# Nanobody substitutions against the sugar-specific transcriptional regulator TrmB

Target, TrmB from Methanosarcinaceae: MQKENAEILDEQSKQIIELLQNLGVSRTEAISIACLSCGKEITSHDIEQASGMRQPEVSIAMRPLRERGWIEERNEKKNSDKGRPVKYYKLIVPLRDIIETFEEEIRQRNKEMEETLRHLKDLKKL

Starting nanobody, numbered sequentially: EVQLLESGGGLVQPGGSLRLSCAASGFPIIHYAMSWVRQAPGKGPEWVSGIIGVRGNTYYADSVKGRFTISRDNSKNTLYLQMNSLRAEDTAVYYCARTSGSFDGRSLLVLYRGQGTLVTVSS

Computed backbone of the complex, before any changes:
């Protein structure tokens, strides 16, 4: 189960994953963010080995990160066409900026919920 | 819905300046990678500049470094491109775009763009 990729998911990374999940981030997205937080380019295989996710789960988890523009991706073609392309990922914004984005989204969502409650109270005869 | 509306294009002499604006609606630009992309007549699109991250890190194509400055005003949800020392080869339709953050041109995906604003640099 555990691999020599402990440097990708160290103790702090595991804590980051738990805290992101507590904020409502999916487990696979949280793991992907944590794996990429080192700032280096890593392979889909490295994420699979570090996290236990399979390649389709890694691909799906990257979708929201891609939509935000937070990751860089590439496929590397081997010297021959014998093997499948190696897929690489890199986080191109620091983890700090991701966390600040979530903070601002939570604050805005709370503001909208409070406004909704105020409108409900104004209807009175519910 | 995502909407991007460019403005500020026009006719300018070589060596002149223009400032392009892009009013964004439907999303807060601070949370997304934003770019300027241009397309000269008869040519393919060319990435010009990008800004990404809450702190606003900026990136430029080599052809515009030192002459163009990308910026944003998050309170107005507006992206800007200040273009100085304009040259004839800068003539193009300029698009504001929400893109991937791969600003080296290899993997740039244009997810949304506006209608564009024409910049003509002519003697």
């Amino acid at each position: 189960m555990q691999k020599e990729n402990a440097e990708i998911l160290d103790e702090q990374s595991k804590q980051i994953i738990e805290l992101l999940q507590n904020l409502g981030v999916s487990r696979t997205e949280a793991i992907s963010i944590a794996c990429l937080s080192c700032g280096k380019e890593i392979t889909s295989h490295d994420i699979e080995q570090a996290s236990g996710m399979r390649q389709p789960e890694v691909s799906i988890a990257m979708r929201p990160l891609r939509e935000r523009g937070w990751i860089e991706e590439r496929n590397e073609k081997k010297n021959s066409d014998k093997g499948r392309p190696v897929k690489y990922y890199k986080l191109i914004v620091p983890l700090r900026d991701i966390i600040e984005t979530f903070e601002e989204e939570i604050r805005q969502r709370n503001k909208e919920m409070e406004e909704t409650l105020r409108h409900l109270k104004d209807l009175k005869k519910l | 819905e995502v909407q991007l509306l460019e403005s500020g294009g026009g006719l300018v002499q070589p060596g002149g300046s223009l400032r392009l604006s892009c009013a964004a609606s439907g999303f807060p630009i601070i949370h997304y990678a934003m770019s300027w992309v241009r397309q000269a007549p008869g040519k393919g699109p060319e990435w010009v500049s990008g800004i990404i991250g809450v702190r606003g890190n900026t990136y430029y194509a080599d052809s515009v470094k030192g002459r163009f400055t990308i910026s944003r005003d998050n309170s107005k949800n507006t992206l800007y491109l200040q273009m100085n020392s304009l040259r004839a080869e800068d003539t193009a339709v300029y698009y504001c775009a929400r893109t991937s953050g791969s600003f080296d041109g290899r993997s740039l995906l244009v997810l949304y763009r506006g209608q564009g604003t024409l910049v003509t640099v002519s003697s």

All structures and outcomes here are computed predictions, untested by experiment.

## Step 1: Arg for Tyr32, Asn for Thr99, Arg for Asp104

With arginine in place of Tyr32, asparagine in place of Thr99 and arginine in place of Asp104, the nanobody's predicted binding weakens. Neither version is placed reliably on the target, so contacts offer no explanation. The start remains the current lead.

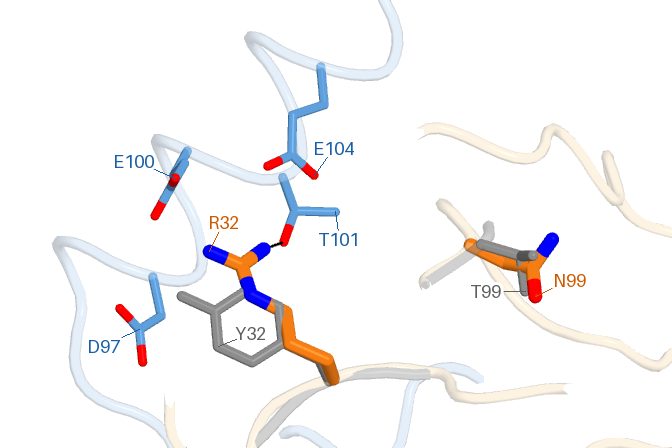
Arg32 and Asn99 (orange) replace Tyr32 and Thr99 (gray, overlaid on the new pose), with target Asp97, Glu100, Thr101 and Glu104 (blue). Throughout, dashed lines are the polar contacts of just the one model drawn; only those that persist from model to model count as bonds in the text.

## Step 2: Asn for Ser107

The variant with asparagine in place of Ser107 underperforms the current lead in modelled binding. This CDR3 side chain grows but stays polar, and its partners are uncertain.

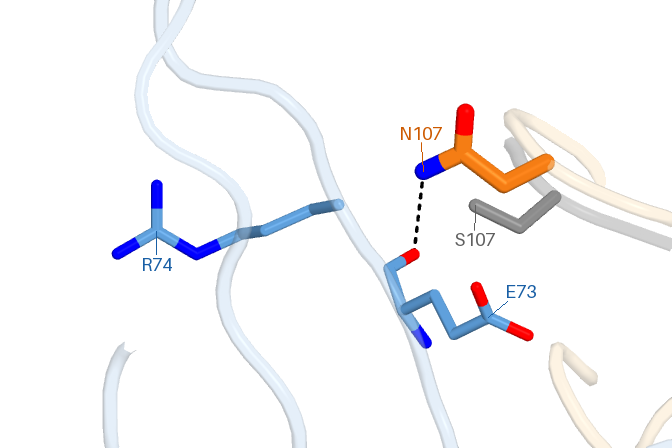
Asparagine replacing Ser107, with target Glu73 and Arg74.

## Step 3: Arg for His31

Arginine in place of His31 is expected to weaken the complex. A flexible cation replaces a ring in CDR1, and the binder's orientation stays unresolved.

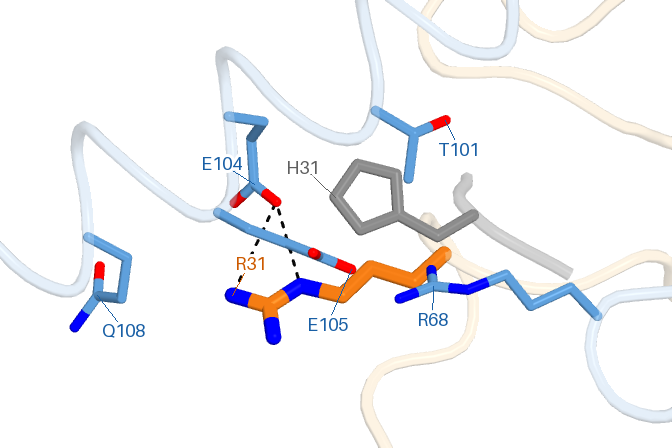
Arginine replacing His31, with target Thr101, Glu104, Glu105 and Gln108.

## Step 4: Tyr for Arg55, Arg for Ser100, Gly for Ser107

Modelled here are tyrosine in place of Arg55, arginine in place of Ser100 and glycine in place of Ser107, which appear to impair binding. A positive charge moves from CDR2 to CDR3, with no dependable contacts to interpret.

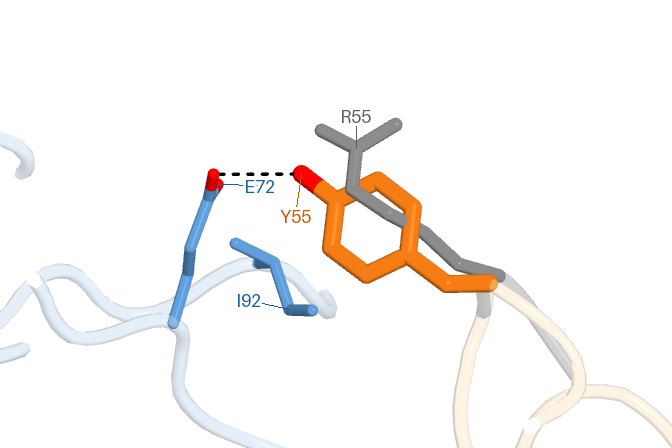
Tyrosine replacing Arg55, old binder overlaid on the new pose, with target Glu72 and Ile92.

## Step 5: Ser for Arg55

Serine in place of Arg55 is predicted to make the nanobody bind worse. CDR2 loses charge and reach, though the uncertain placement cannot show whether either matters.

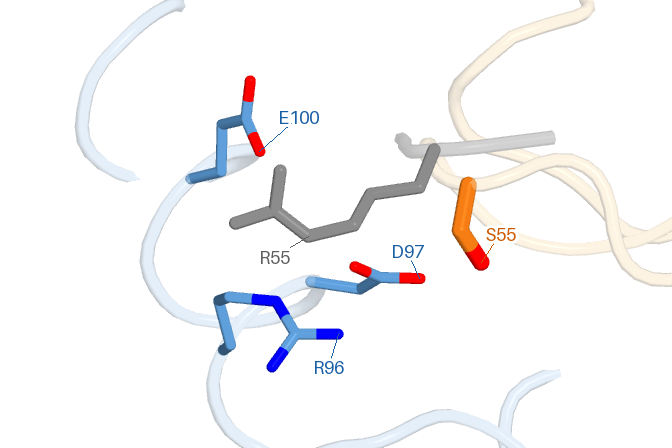
Serine replacing Arg55, with target Arg96, Asp97 and Glu100.

## Step 6: Trp for Arg55

If the binder acquires tryptophan in place of Arg55, the complex is expected to be less stable. Its geometry is again unreliable, but losses with both small and bulky neutral residues suggest that the charge is useful.

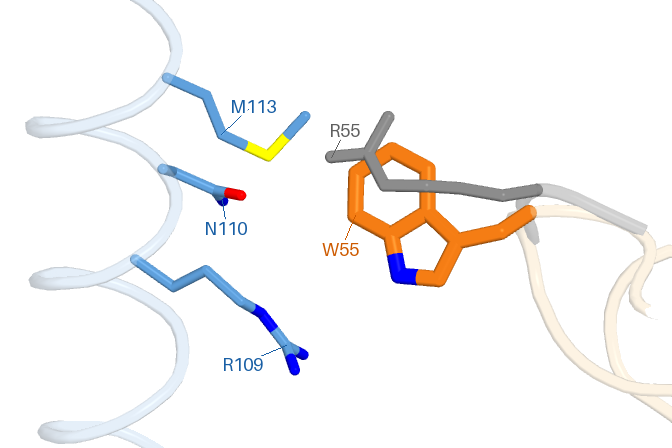
Tryptophan replacing Arg55, old binder overlaid on the new pose, with target Arg109, Asn110 and Met113.

## Step 7: Arg for Tyr32

With only arginine in place of Tyr32, computed binding weakens. This CDR1 substitution is therefore unfavorable even without its companions from step 1, although no trustworthy contacts show why.

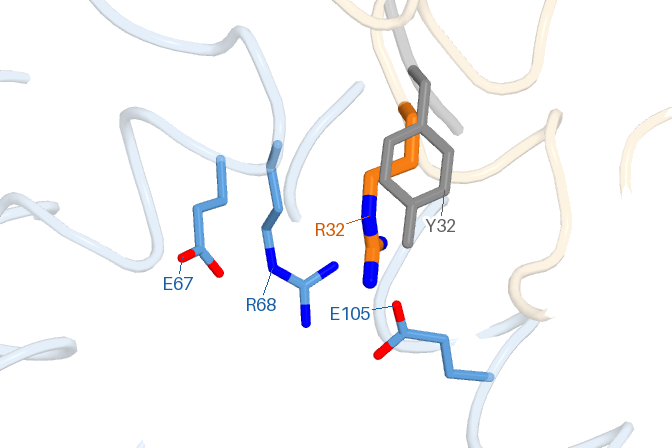
Arginine replacing Tyr32, with target Glu67, Arg68 and Glu105.

## Step 8: Phe for His31

The variant with phenylalanine in place of His31 far outperforms the current lead in predicted binding. The previously unsettled binder now has a defined position: Phe31 lies against target Thr101, Glu104, Glu105 and Gln108, while its backbone hydrogen bonds to target Arg68.

These helix residues are polar, but their side chains contain carbon segments that can support a ring. Phenylalanine plausibly covers that surface better than the more polar histidine or charged arginine. This variant becomes the current lead.

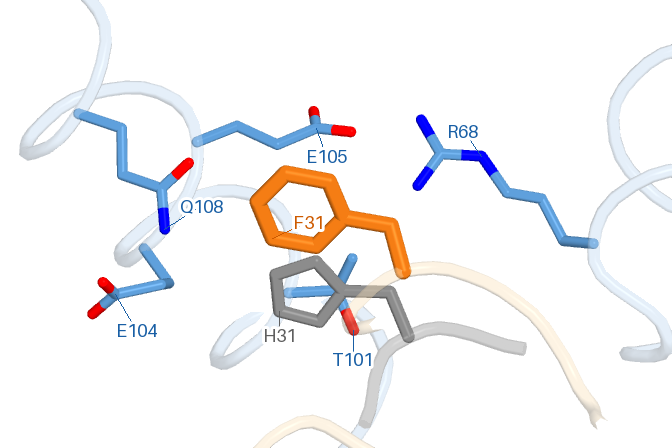
Phenylalanine replacing His31, with target Arg68, Thr101, Glu104, Glu105 and Gln108.

## Step 9: Gly for Ala33

Glycine in place of Ala33 is expected to strengthen the complex greatly. This CDR1 position keeps its main-chain hydrogen bond with target Arg68, and the differences lie elsewhere. Binder Ile52 now meets target Val93, and binder Ser100 meets target Arg66 and Gly69, while binder Gly101 loses a backbone bond to target Gly69.

The loops may be settling differently, since the contact at position 33 does not itself explain the gain. Gly33 is carried forward.

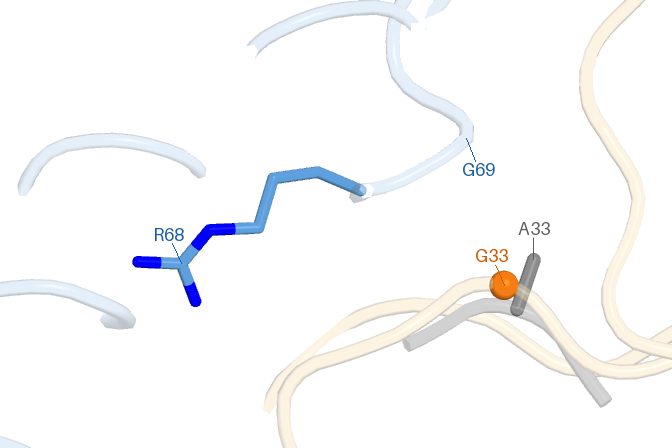
Glycine replacing Ala33, with target Arg68 and Gly69.

## Step 10: Arg for Ile52, Asp for Ser100, Asp for Leu109

Modelled together, arginine in place of Ile52 and aspartate in place of both Ser100 and Leu109 appear to impair binding severely. In the current lead, Ile52 touches target Val93, Leu109 rests on target Arg66, and Ser100 hydrogen bonds to the backbone of target Ile71.

The variant has no reliable placement. Burying new charges at closely fitted sites is a likely cost, though no single substitution can be blamed.

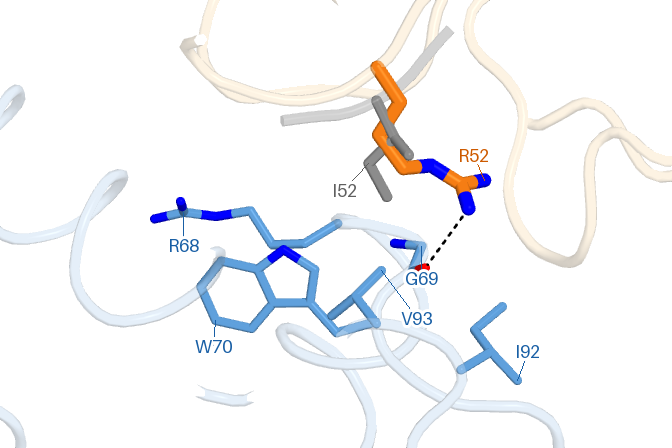
Arginine replacing Ile52, with target Trp70, Ile92 and Val93.

## Step 11: Glu for Ser102

Glutamate in place of Ser102 is predicted to make the nanobody bind far worse. The CDR3 serine only grazes target Glu72 and Ile92, yet this replacement leaves the binding mode undefined. A longer, acidic side chain may crowd the site or repel Glu72, so a light contact need not mean spare room.

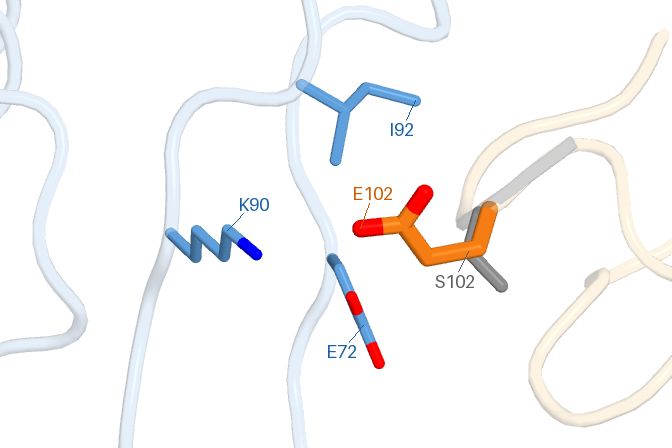
Glutamate replacing Ser102, with target Glu72, Lys90 and Ile92.

## Step 12: Leu for Gly33, Leu for Phe103, Asn for Ser107

If the binder acquires leucine in place of both Gly33 and Phe103, plus asparagine in place of Ser107, the complex is expected to be more stable. Leu33 keeps the backbone bond to target Arg68 and adds contact with target Gly69, so this position need not be tiny. Leu103 covers target Ile92 as phenylalanine did. Asn107 adds a hydrogen bond to target Glu72, which serine only leaned against.

Binder Phe31 forms a backbone hydrogen bond to target Arg68, and binder Leu109 reaches target Glu73. Meanwhile, binder Val54 leaves target Thr101, and binder Ser100 leaves target Arg66 and Gly69.

All three substitutions enter the current lead, with no way to assign individual credit. Asn107 alone was unfavorable in step 2, so its new bond may depend on an already seated binder.

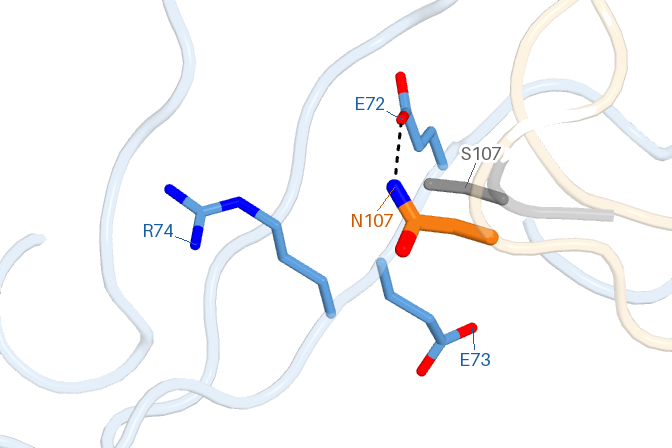
Asparagine replacing Ser107, with target Glu72, Glu73 and Arg74.

## Step 13: Asp for Leu33, Ala for Gly101, Asn for Ser102

With aspartate in place of Leu33, alanine in place of Gly101 and asparagine in place of Ser102, predicted binding weakens sharply. Leu33 and Gly101 pair their backbones with target Arg68 and Ile71, respectively, whereas the variant finds no convincing position. Such bonds require close approach, which added charge or bulk could obstruct, but the three effects cannot be separated.

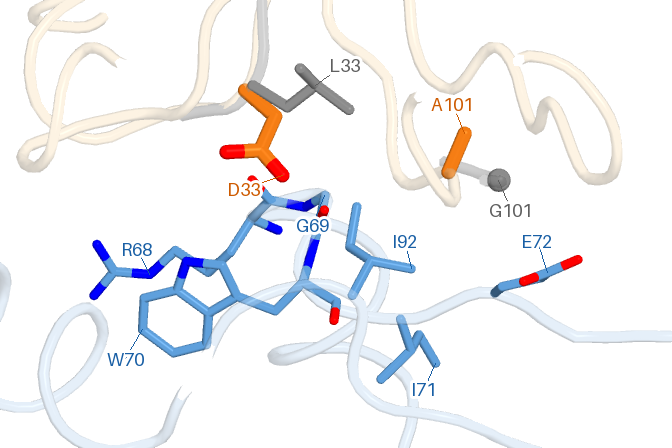
Alanine replacing Gly101 and aspartate replacing Leu33, overlaid on the earlier pose, with target Arg68, Gly69, Trp70 and Ile71.

## Step 14: Pro for Val54, Gly for Ser102, Gly for Asn107

The variant with proline in place of Val54 and glycine in place of both Ser102 and Asn107 underperforms the current lead in computed binding. Pro54 extends valine's contact with target Glu104 to Glu100 and Thr101. Binder Asn57 gains a hydrogen bond to target Asp97, and binder Ser100 gains one to the backbone of target Arg66.

However, Gly102 has no lasting partner, Gly107 loses the bond to target Glu72, and binder Leu109 and Tyr112 lose their packing against target Glu73 and Glu67. These CDR3 losses, perhaps with added loop flexibility, seem to outweigh the gains.

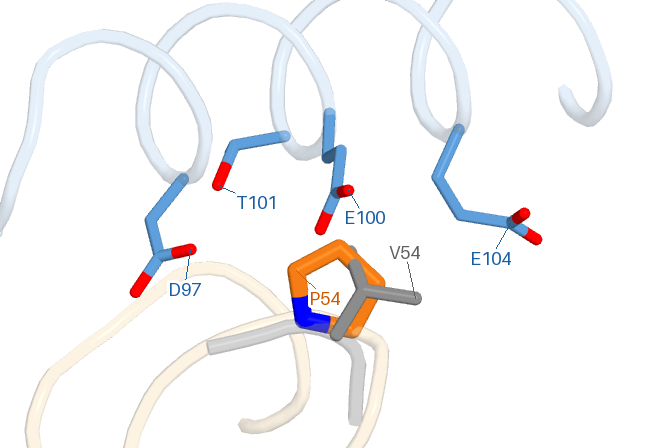
Proline replacing Val54, with target Asp97, Glu100, Thr101 and Glu104.

## Step 15: Asp for Ile52, Thr for Ser102, Arg for Tyr112

Aspartate in place of Ile52, threonine in place of Ser102 and arginine in place of Tyr112 are expected to weaken the complex greatly. Previously, Ile52 sat against target Val93 and Tyr112 hydrogen bonded to target Glu67; now no contacts can be trusted. As in step 10, a charge facing nonpolar Val93 is a plausible cause, though it is not tested alone.

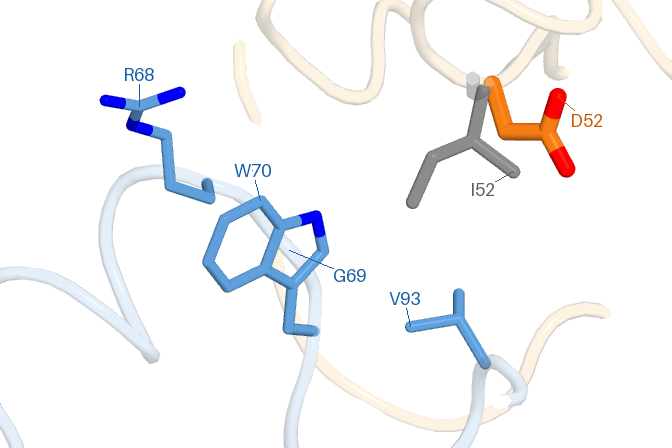
Aspartate replacing Ile52, with target Arg68, Gly69, Trp70 and Val93.

## Step 16: Lys for Tyr112

Modelled here is lysine in place of Tyr112, which appears to leave binding about the same. Tyrosine's packing and hydrogen bond with target Glu67 disappear, lysine finds no regular partner, and binder Arg98 loses its bond to the Glu67 backbone. The contacts do not explain why this costs so little. The current lead keeps Tyr112.

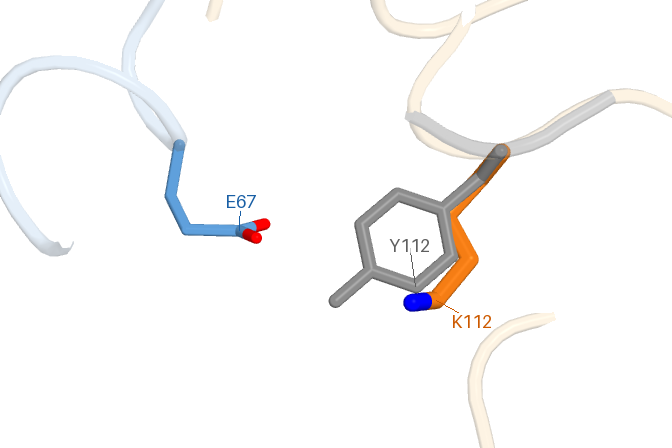
Lysine replacing Tyr112, with target Glu67.

## The design with Phe31, Leu33, Leu103 and Asn107

The best design comes from step 12 and is predicted to bind far better than the start: EVQLLESGGGLVQPGGSLRLSCAASGFPIIFYLMSWVRQAPGKGPEWVSGIIGVRGNTYYADSVKGRFTISRDNSKNTLYLQMNSLRAEDTAVYYCARTSGSLDGRNLLVLYRGQGTLVTVSS

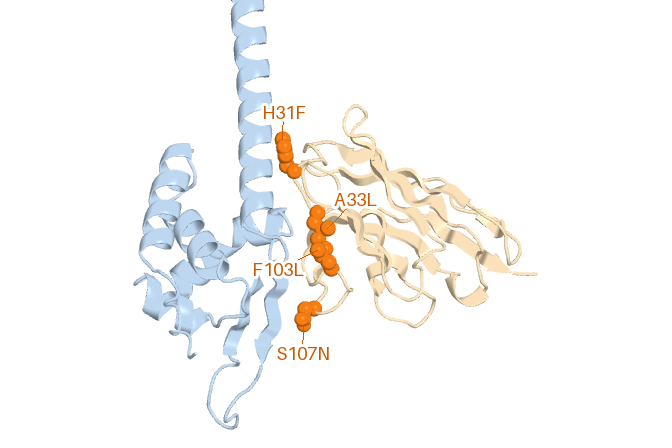
The whole final complex, with the target pale blue, the binder pale orange and side chains differing from the start as orange spheres.

## What TrmB wants from a binder

In CDR1, the predictions favor a nonpolar ring at binder position 31, lying on the target helix from Thr101 to Gln108. Binder Tyr32 rests on target Glu67 and Arg68, and position 33 supplies a backbone bond to Arg68, with either glycine or leucine.

In CDR2, they favor hydrophobic Ile52 against target Val93 and Val54 against target Glu104. Positive Arg55 forms salt bridges with target Asp97 and Glu100, despite the nearby target Arg96.

In CDR3, the favored design pairs the Gly101 backbone with target Ile71, keeps Ser102 small, and hydrogen bonds Asn107 to target Glu72. Leucines at 103, 109 and 111 cover target Ile92, Glu73 and Arg66, respectively. Binder Arg98 forms a salt bridge with target Glu67, while binder Tyr112 appears replaceable by lysine.

The predictions disfavor arginine at binder positions 31 or 32, removing the charge at 55, and glutamate at 102. On the less direct evidence of combined substitutions, they also argue against charge at 52, aspartate at 33, 100 or 109, and added bulk at 101.